Mutations in a helical minibinder against a rubredoxin-like domain-containing protein

The binder covers a surface of strands and loops, bearing both nonpolar and charged side chains, on a rubredoxin-like domain-containing protein from a Clostridiales bacterium. All structures and effects on binding described here come from computer prediction, not from experiment.

Target sequence: MDQSAFFDLTYGMFLLGSSANGKPTGCIVNTVTQIGKEPPLLSVSVNKESFTGEAVKSSGLAVVNILSQSAPISLIQTFGFQSGRDTDKFLGIDWIPTADDLPVLEDGICGWLECRVKQAVEFPAQTLFILEVFDAVRLGEHVTPMTYSYYQMVMKGGVPKAAPGHRLPEEDGGPPAGPRYVCSLCNYEYDGSDGPFEFLPPDWKCPRCAAPKSKFMIRV

Starting binder, 66 residues: MNYEEKYEKMRKEDRELFEEKRQAKKEGKSEEEVKEALDKFLKARKERKEFRKEWIEKIEKEYDNQ

The predicted pose of the binder on its target:
């Protein structure tokens, strides 16, 4: 089987979000597709190792954040194509809860779709969710959606081996792993000169614009 | 008020407007009322994003001595 034939499938880029015990959870997915207009239905394939997929199944609720080309690569790196329980990935990120406590990103998105689970179809490594959209927000006309190929080719982002369209490392350009912290006000990227960002004192300020530490975002 | 203080005030106002939209939907207000609340949030968010862009441009010009 020629595995490179799959490289020509086209995908978007999304942050799939849900809530567990009042805490937000999210993971990056590229498999959101509209499968019906009336009612408005989506499909999304989620890795069974994803904590977010577990939260979607148990709560019956999800939000699809449609990523824009302005989303920083650090956002994608932080959330990853699967989410774990062991880090609070929403620390230092500007987000808003919906009426159902679903996490909506304030930046790097075209808009969002609020959904309830209609069906979950189980496969060996994936759960296929059928989602009914019950509310939707579009942020503007000048916001370009991020595609999976834009992420891979322009941003040179890495892809998990289990993800659809995984390519060899030499093809993706091998950018460094790990979160980048960027001032949301002046776009200064923390260079690590004072140690890990997580350990900076609470009164630390951006050396470029004096913004407080709380204004730094994980950036892609 | 400096740029940082103004930006944070605008963020707080944006979150209050989004909360108003959330409460209107939760209370079962009309679709028109919910949309009006959402449009207020979207307008305020757009103004805050434009303010941040202007702020960043001023910082970059000052850094370049321009």
């Amino acid at each position: 089987m020629d595995q490179s034939a799959f490289f020509d499938l086209t995908y978007g880029m999304f942050l799939l979000g849900s809530s567990a015990n009042g805490k937000p959870t999210g993971c990056i997915v590229n498999t959101v597709t509209q499968i019906g207009k009336e009612p408005p239905l989506l499909s999304v394939s989620v890795n069974k190792e994803s904590f977010t997929g577990e939260a979607v199944k148990s709560s019956g609720l999800a939000v699809v954040n449609i990523l824009s080309q302005s989303a920083p690569i650090s956002l994608i790196q932080t959330f990853g194509f699967q989410s774990g329980r062991d880090t609070d990935k929403f620390l230092g990120i500007d987000w808003i809860p919906t009426a159902d406590d679903l996490p909506v990103l304030e930046d790097g998105i075209c808009g969002w779709l609020e959904c309830r689970v209609k069906q979950a179809v189980e496969f060996p490594a994936q759960t296929l969710f059928i989602l009914e959209v019950f509310d939707a927000v579009r942020l503007g006309e000048h916001v370009t959606p991020m595609t999976y190929s834009y992420y891979q080719m322009v941003m040179k982002g890495g892809v998990p081996k289990a993800a659809p369209g995984h390519r060899l490392p030499e093809e993706d350009g091998g950018p460094p792993a790990g979160p980048r912290y960027v001032c949301s006000l002046c776009n200064y990227e923390y260079d690590g000169s004072d140690g890990p960002f997580e350990f900076l004192p609470p009164d630390w300020k951006c050396p470029r614009c004096a913004a407080p530490k709380s204004k730094f975002m994980i950036r892609v | 008020m400096n740029y940082e203080e103004k930006y944070e005030k605008m963020r707080k106002e944006d979150r209050e407007l989004f909360e108003e939209k959330r409460q209107a939907k939760k209370e079962g207000k009309s679709e028109e009322e919910v949309k009006e609340a959402l449009d207020k949030f979207l307008k305020a968010r757009k103004e805050r994003k434009e303010f941040r862009k202007e702020w960043i441009e001023k910082i970059e010009k000052e850094y370049d001595n321009q």

Each trial mutates the best design so far, the incumbent, and is compared with it. The starting design is the first incumbent and has no reliably modelled placement on the target.

The first trial changes binder Arg11 to Asn in helix 1 and Ile56 to Phe in helix 2, and predicted affinity decreases. Neither design docks convincingly, so contacts cannot explain the difference, and the start is retained.

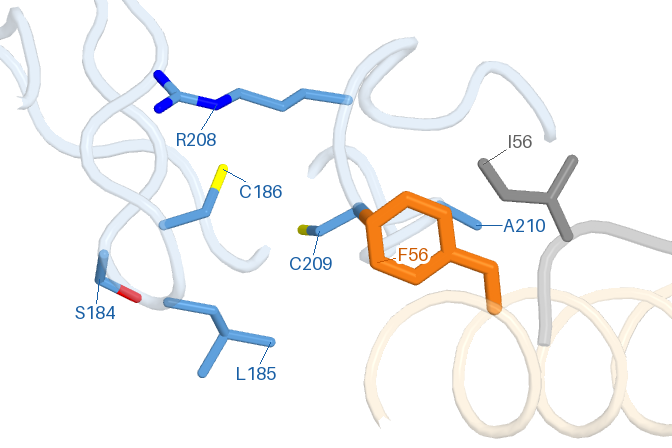
Ile56 to Phe beside target Leu185, Cys209 and Ala210, with the old side chain gray, the new one orange and target residues blue. Here and below, any dashes link polar atoms that lie close in one sampled model; the text goes by what most predictions agree on, which may be fewer bonds.

Mutating Arg11 to Glu alone also decreases predicted affinity. The charge is reversed, but placement remains too uncertain to identify a cause. The mutation is discarded.

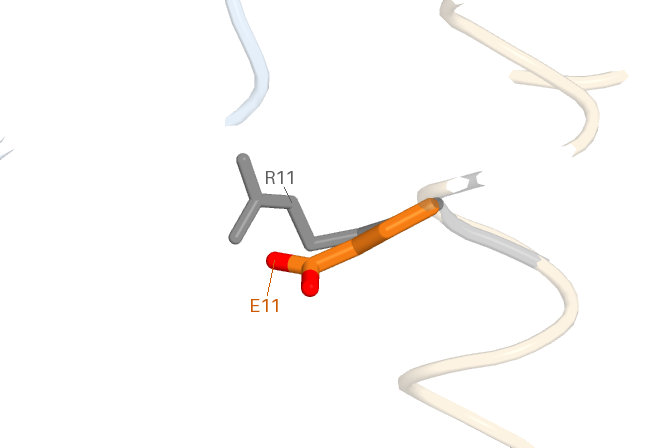
Arg11 to Glu, with no target residue near enough to be drawn.

With Arg45 to His and Arg52 to Lys, both in helix 2, predicted affinity increases sharply. A well-defined complex appears, in which His45 rests against target Leu139 and Lys52 has no lasting partner. A compact, largely neutral ring may suit the leucine better than a long charged chain, although neither mutation is tested alone. This variant becomes the incumbent.

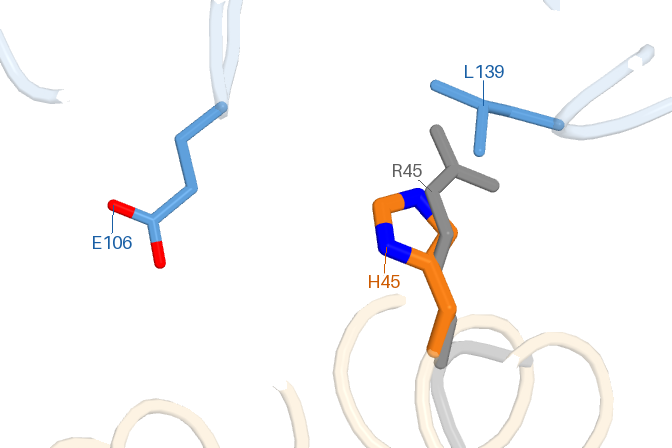
Arg45 to His near target Glu106 and Leu139.

Leu42 to Phe, Arg48 to Pro and Lys49 to Met together cause a large decrease in predicted affinity, and the binder loses its defined position. In the incumbent, Leu42 lies against target Leu139, Arg48 forms a salt bridge with target Asp107, and Lys49 has no stable contact. Proline cannot make that bridge and probably distorts helix 2, though the bulkier Phe42 may also contribute. The set is rejected.

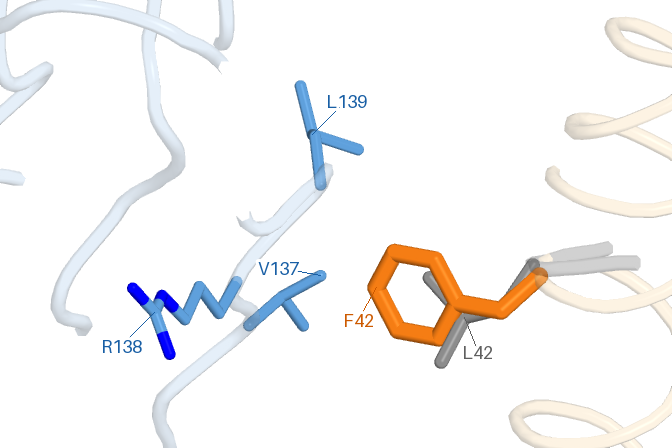
Leu42 to Phe near target Val137, Arg138 and Leu139.

In helix 1, Arg15 to Glu, Arg22 to Ala and Lys25 to Arg also decrease predicted affinity sharply. Beforehand, Arg15 pairs with target Glu106 and hydrogen-bonds to the target's Trp95 backbone. Arg22 lies along target Pro97 to Ala99, bonding to the Thr98 backbone and pairing with Asp101, while Lys25 pairs with target Asp135. The variant has no dependable placement and is dropped, plausibly because it removes positive charges that face acidic residues.

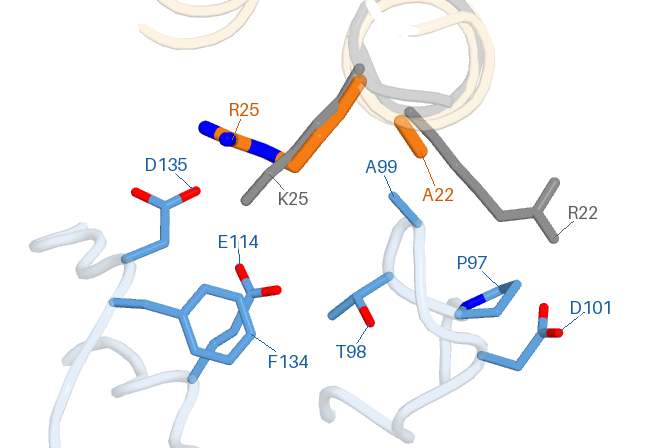
Arg22 to Ala and Lys25 to Arg near target Thr98, Ala99, Asp101 and Asp135.

The next trial combines Phe18 to Tyr with Leu42 to Glu, and predicted affinity decreases greatly. In the incumbent, which is retained, Phe18 sits against target Ile96 and Trp112 and Leu42 against target Leu139. The variant no longer docks reliably. A carboxylate is a poor partner for leucine, making Glu42 a reasonable suspect, but this trial cannot separate the two mutations.

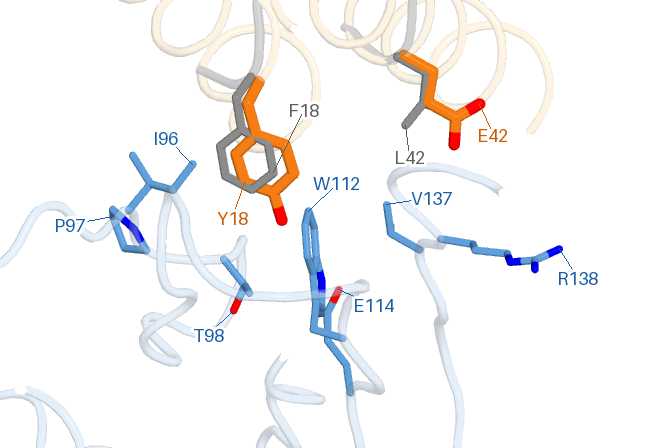
Phe18 to Tyr and Leu42 to Glu near target Ile96, Trp112 and Val137.

Predicted affinity decreases with Lys25 to Gln, Leu38 to Ser and Phe41 to Trp. Gln25 makes a hydrogen bond to target Asp135 in place of a salt bridge, and Ser38 loses the leucine's contact with target Val137. Trp41 extends from target Leu139 to Trp112 and Val137, but this wider contact apparently fails to offset the losses. None is carried forward.

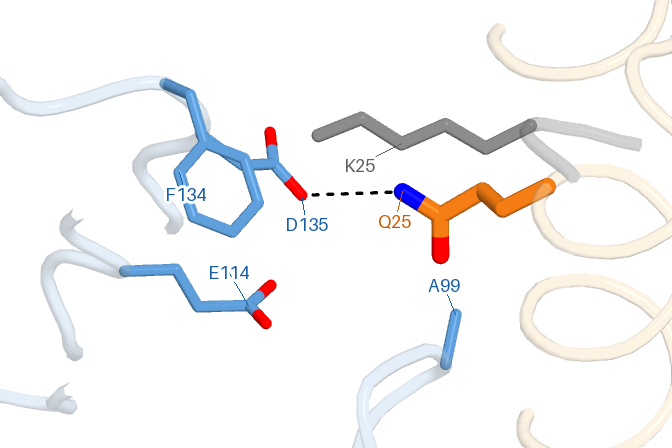
Lys25 to Gln near target Ala99, Glu114 and Asp135.

The single mutation Lys21 to Arg, in helix 1, increases predicted affinity and is adopted. Both side chains form a salt bridge with target Asp135, and binder Arg15 loses its bond to the target's Trp95 backbone, so the contacts offer no obvious reason for the gain. Arginine's flat guanidinium group may engage the carboxylate with better geometry.

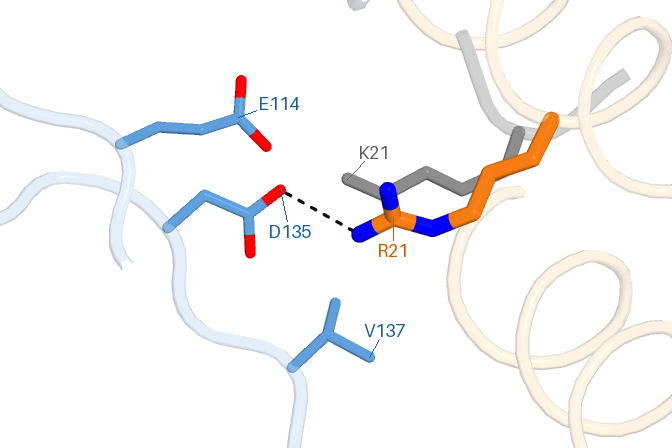
Lys21 to Arg near target Glu114, Asp135 and Val137.

Phe41 to Met with Tyr63 to Phe, both in helix 2, leaves predicted affinity essentially unchanged. Met41 gives up target Leu139 and only grazes Trp112 and Val137, while Phe63 loses the tyrosine's contacts with target Leu185 and Ala211. The binder shifts and its Phe18 reaches target Pro97, which may compensate. The incumbent stands.

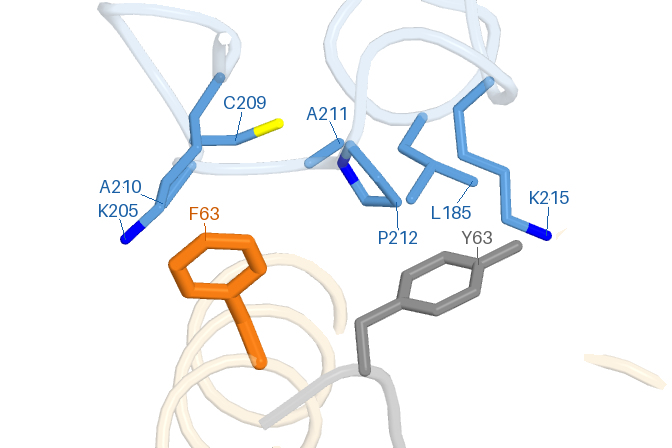
Tyr63 to Phe near target Leu185, Ala210, Ala211 and Pro212.

When Phe18 to His, Lys25 to His and Glu60 to Asp are combined, predicted affinity decreases. His18 still meets target Ile96 and Trp112, though with a more polar ring. His25 touches target Ala99 but lacks the lysine's salt bridges to Glu114 and Asp135, a likely cost. Asp60 trades contact with target Pro212 for a hydrogen bond to Ser214, and binder Glu4 comes close to the like-charged target Asp203. The variant is set aside.

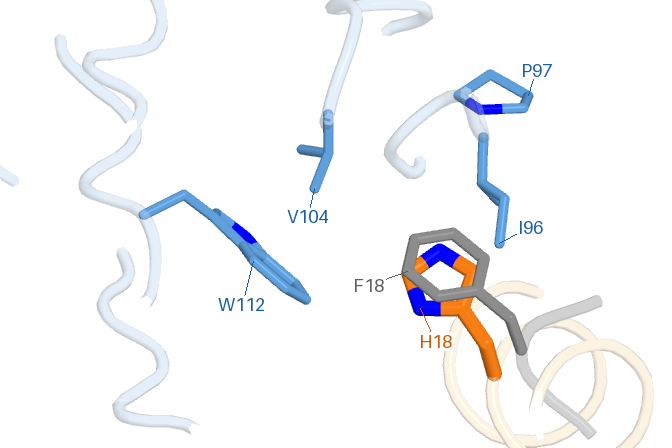
Phe18 to His near target Ile96, Pro97 and Trp112.

Arg11 to Lys, Glu60 to Lys and Glu62 to Lys increase predicted affinity, and all are kept. The binder repositions, with Lys11 retaining the salt bridge to target Asp94 but not that to Glu106. Position 60 leaves target Pro212, and neither new lysine in helix 2 has a steady partner at this stage. Direct contacts do not explain the gain, which may reflect a more positive binder facing an acidic surface.

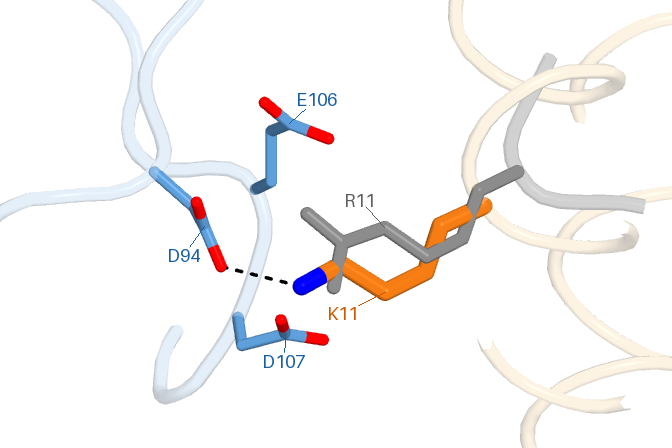
Arg11 to Lys near target Asp94, Glu106 and Asp107.

A steep decrease in predicted affinity follows Tyr7 to Trp with Arg15 to Asp in helix 1. Tyr7 only brushes target Asp107, whereas Arg15 bridges target Asp94 and Glu106. The variant has no credible placement and is rejected. As with Glu15 earlier, repulsion between acidic groups is a likely cause, though neither substitution is isolated.

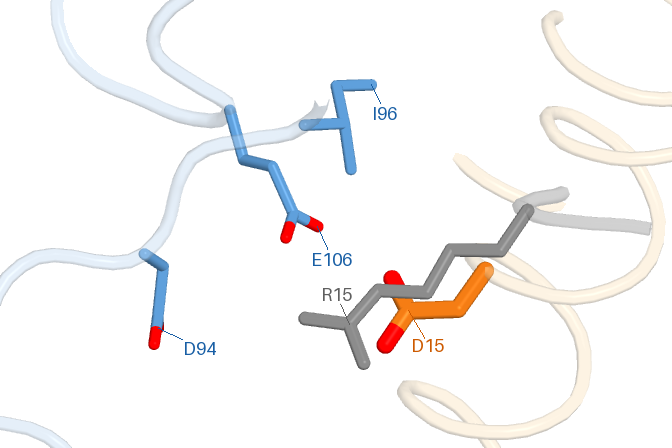
Arg15 to Asp near target Asp94, Ile96 and Glu106.

With Asp14 to Ser, Phe18 to Tyr and Asp64 to Gly, predicted affinity increases, giving a new incumbent. The binder shifts, and Tyr18 keeps target Ile96, Pro97 and Trp112, loses Thr98 and adds a hydrogen bond to the Pro97 backbone. Position 14 remains unengaged, and Gly64 lightly touches target Ser193 and Asp194. Both the new bond and the removal of negative charge could help. Tyrosine's acceptance here points toward Glu42 as the earlier problem, although the background differs.

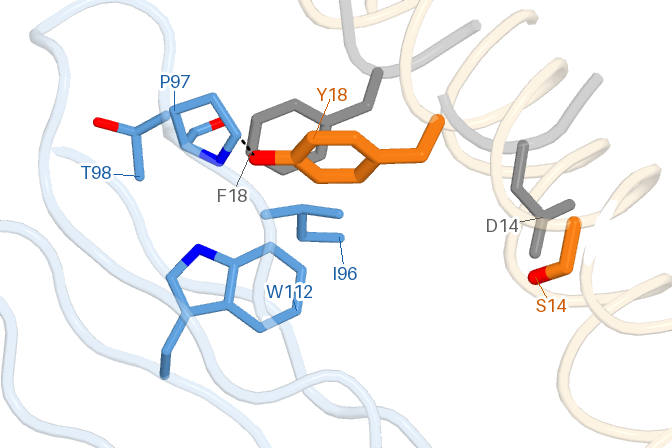
Phe18 to Tyr and Asp14 to Ser near target Ile96, Pro97, Thr98 and Trp112.

Arg22 to Tyr, Lys60 to Tyr and Lys62 to Leu decrease predicted affinity substantially and are discarded. Tyr22 forms hydrogen bonds to target Trp112 and Glu114, but lacks the arginine's bonds to the Pro97 and Thr98 backbone and its salt bridge to Asp101. As the binder moves, position 60 exchanges target Pro207 for Pro179. Leu62 forfeits the bridge that Lys62 now makes to target Asp203, and binder Lys25 loses target Glu114. The lost charge pairs probably outweigh the new contacts.

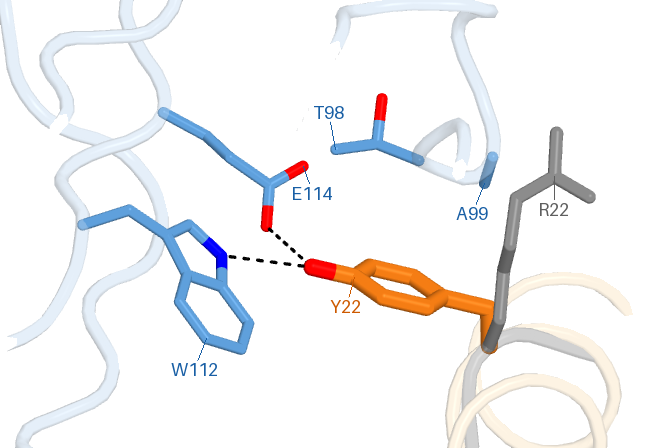
Arg22 to Tyr near target Thr98, Ala99, Trp112 and Glu114.

For Tyr7 to Leu with Tyr63 to Arg, predicted affinity decreases and the incumbent is retained. Leu7 loses only a marginal contact with target Asp107, but Arg63 replaces none of the tyrosine's packing against target Asp194, Pro201 and Trp204. The binder also shifts, and its Lys49 separates from target Asp107. Losing the ring may matter in this arrangement, although Tyr63 left a different site earlier with no net cost.

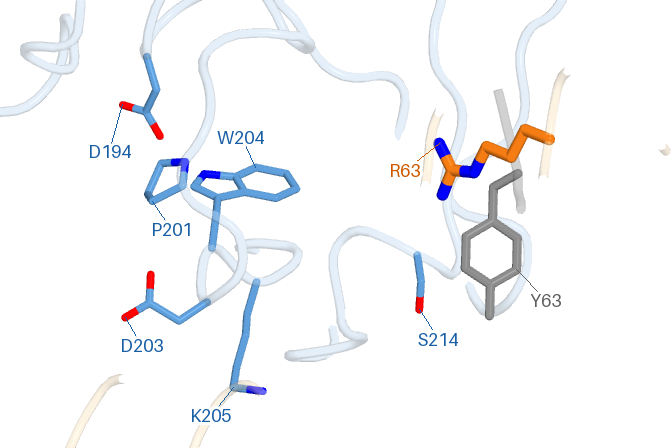
Tyr63 to Arg near target Asp194, Pro201 and Trp204.

The best design overall carries Arg11 to Lys, Asp14 to Ser, Phe18 to Tyr, Lys21 to Arg, Arg45 to His, Arg52 to Lys, Glu60 to Lys, Glu62 to Lys and Asp64 to Gly. Its predicted affinity is far above that of the start, and its interface is modelled with confidence.

Final binder: MNYEEKYEKMKKESRELYEERRQAKKEGKSEEEVKEALDKFLKAHKERKEFKKEWIEKIKKKYGNQ

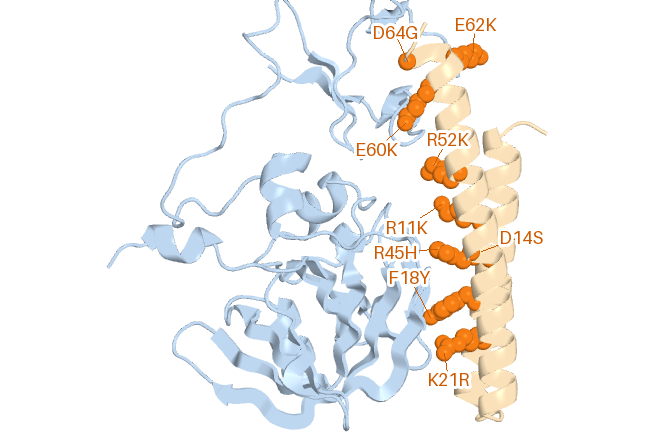
The complete final complex, with the target pale blue, the binder pale orange and side chains that differ from the start as orange spheres.

The predictions favor a binder that meets this target's acidic residues with positive side chains. In helix 1, Lys11 and Arg15 serve target Asp94, with Arg15 also reaching Glu106. Binder Arg21 and Lys25 serve target Asp135, and Arg22 engages target Asp101 and the nearby backbone. In helix 2, Arg48 and Lys49 meet target Asp107, and Lys62 meets target Asp203. Binder Glu4 supplies the reverse pairing with target Lys205.

The models also favor an aromatic ring at binder position 18 against target Ile96, Pro97 and Trp112, where tyrosine can bond to the backbone. Binder Leu38 covers target Val137, while Phe41, Leu42 and His45 surround target Leu139. Binder Trp55, Ile56 and Ile59 provide nonpolar packing around target Ala210, and Tyr63 lies against target Pro201 and Trp204. Although the evidence comes from combined mutations, the predictions argue against acidic residues at binder positions 15 and 42, loss of positive charge at 22 or 25, a small polar residue at 38 and proline within helix 2.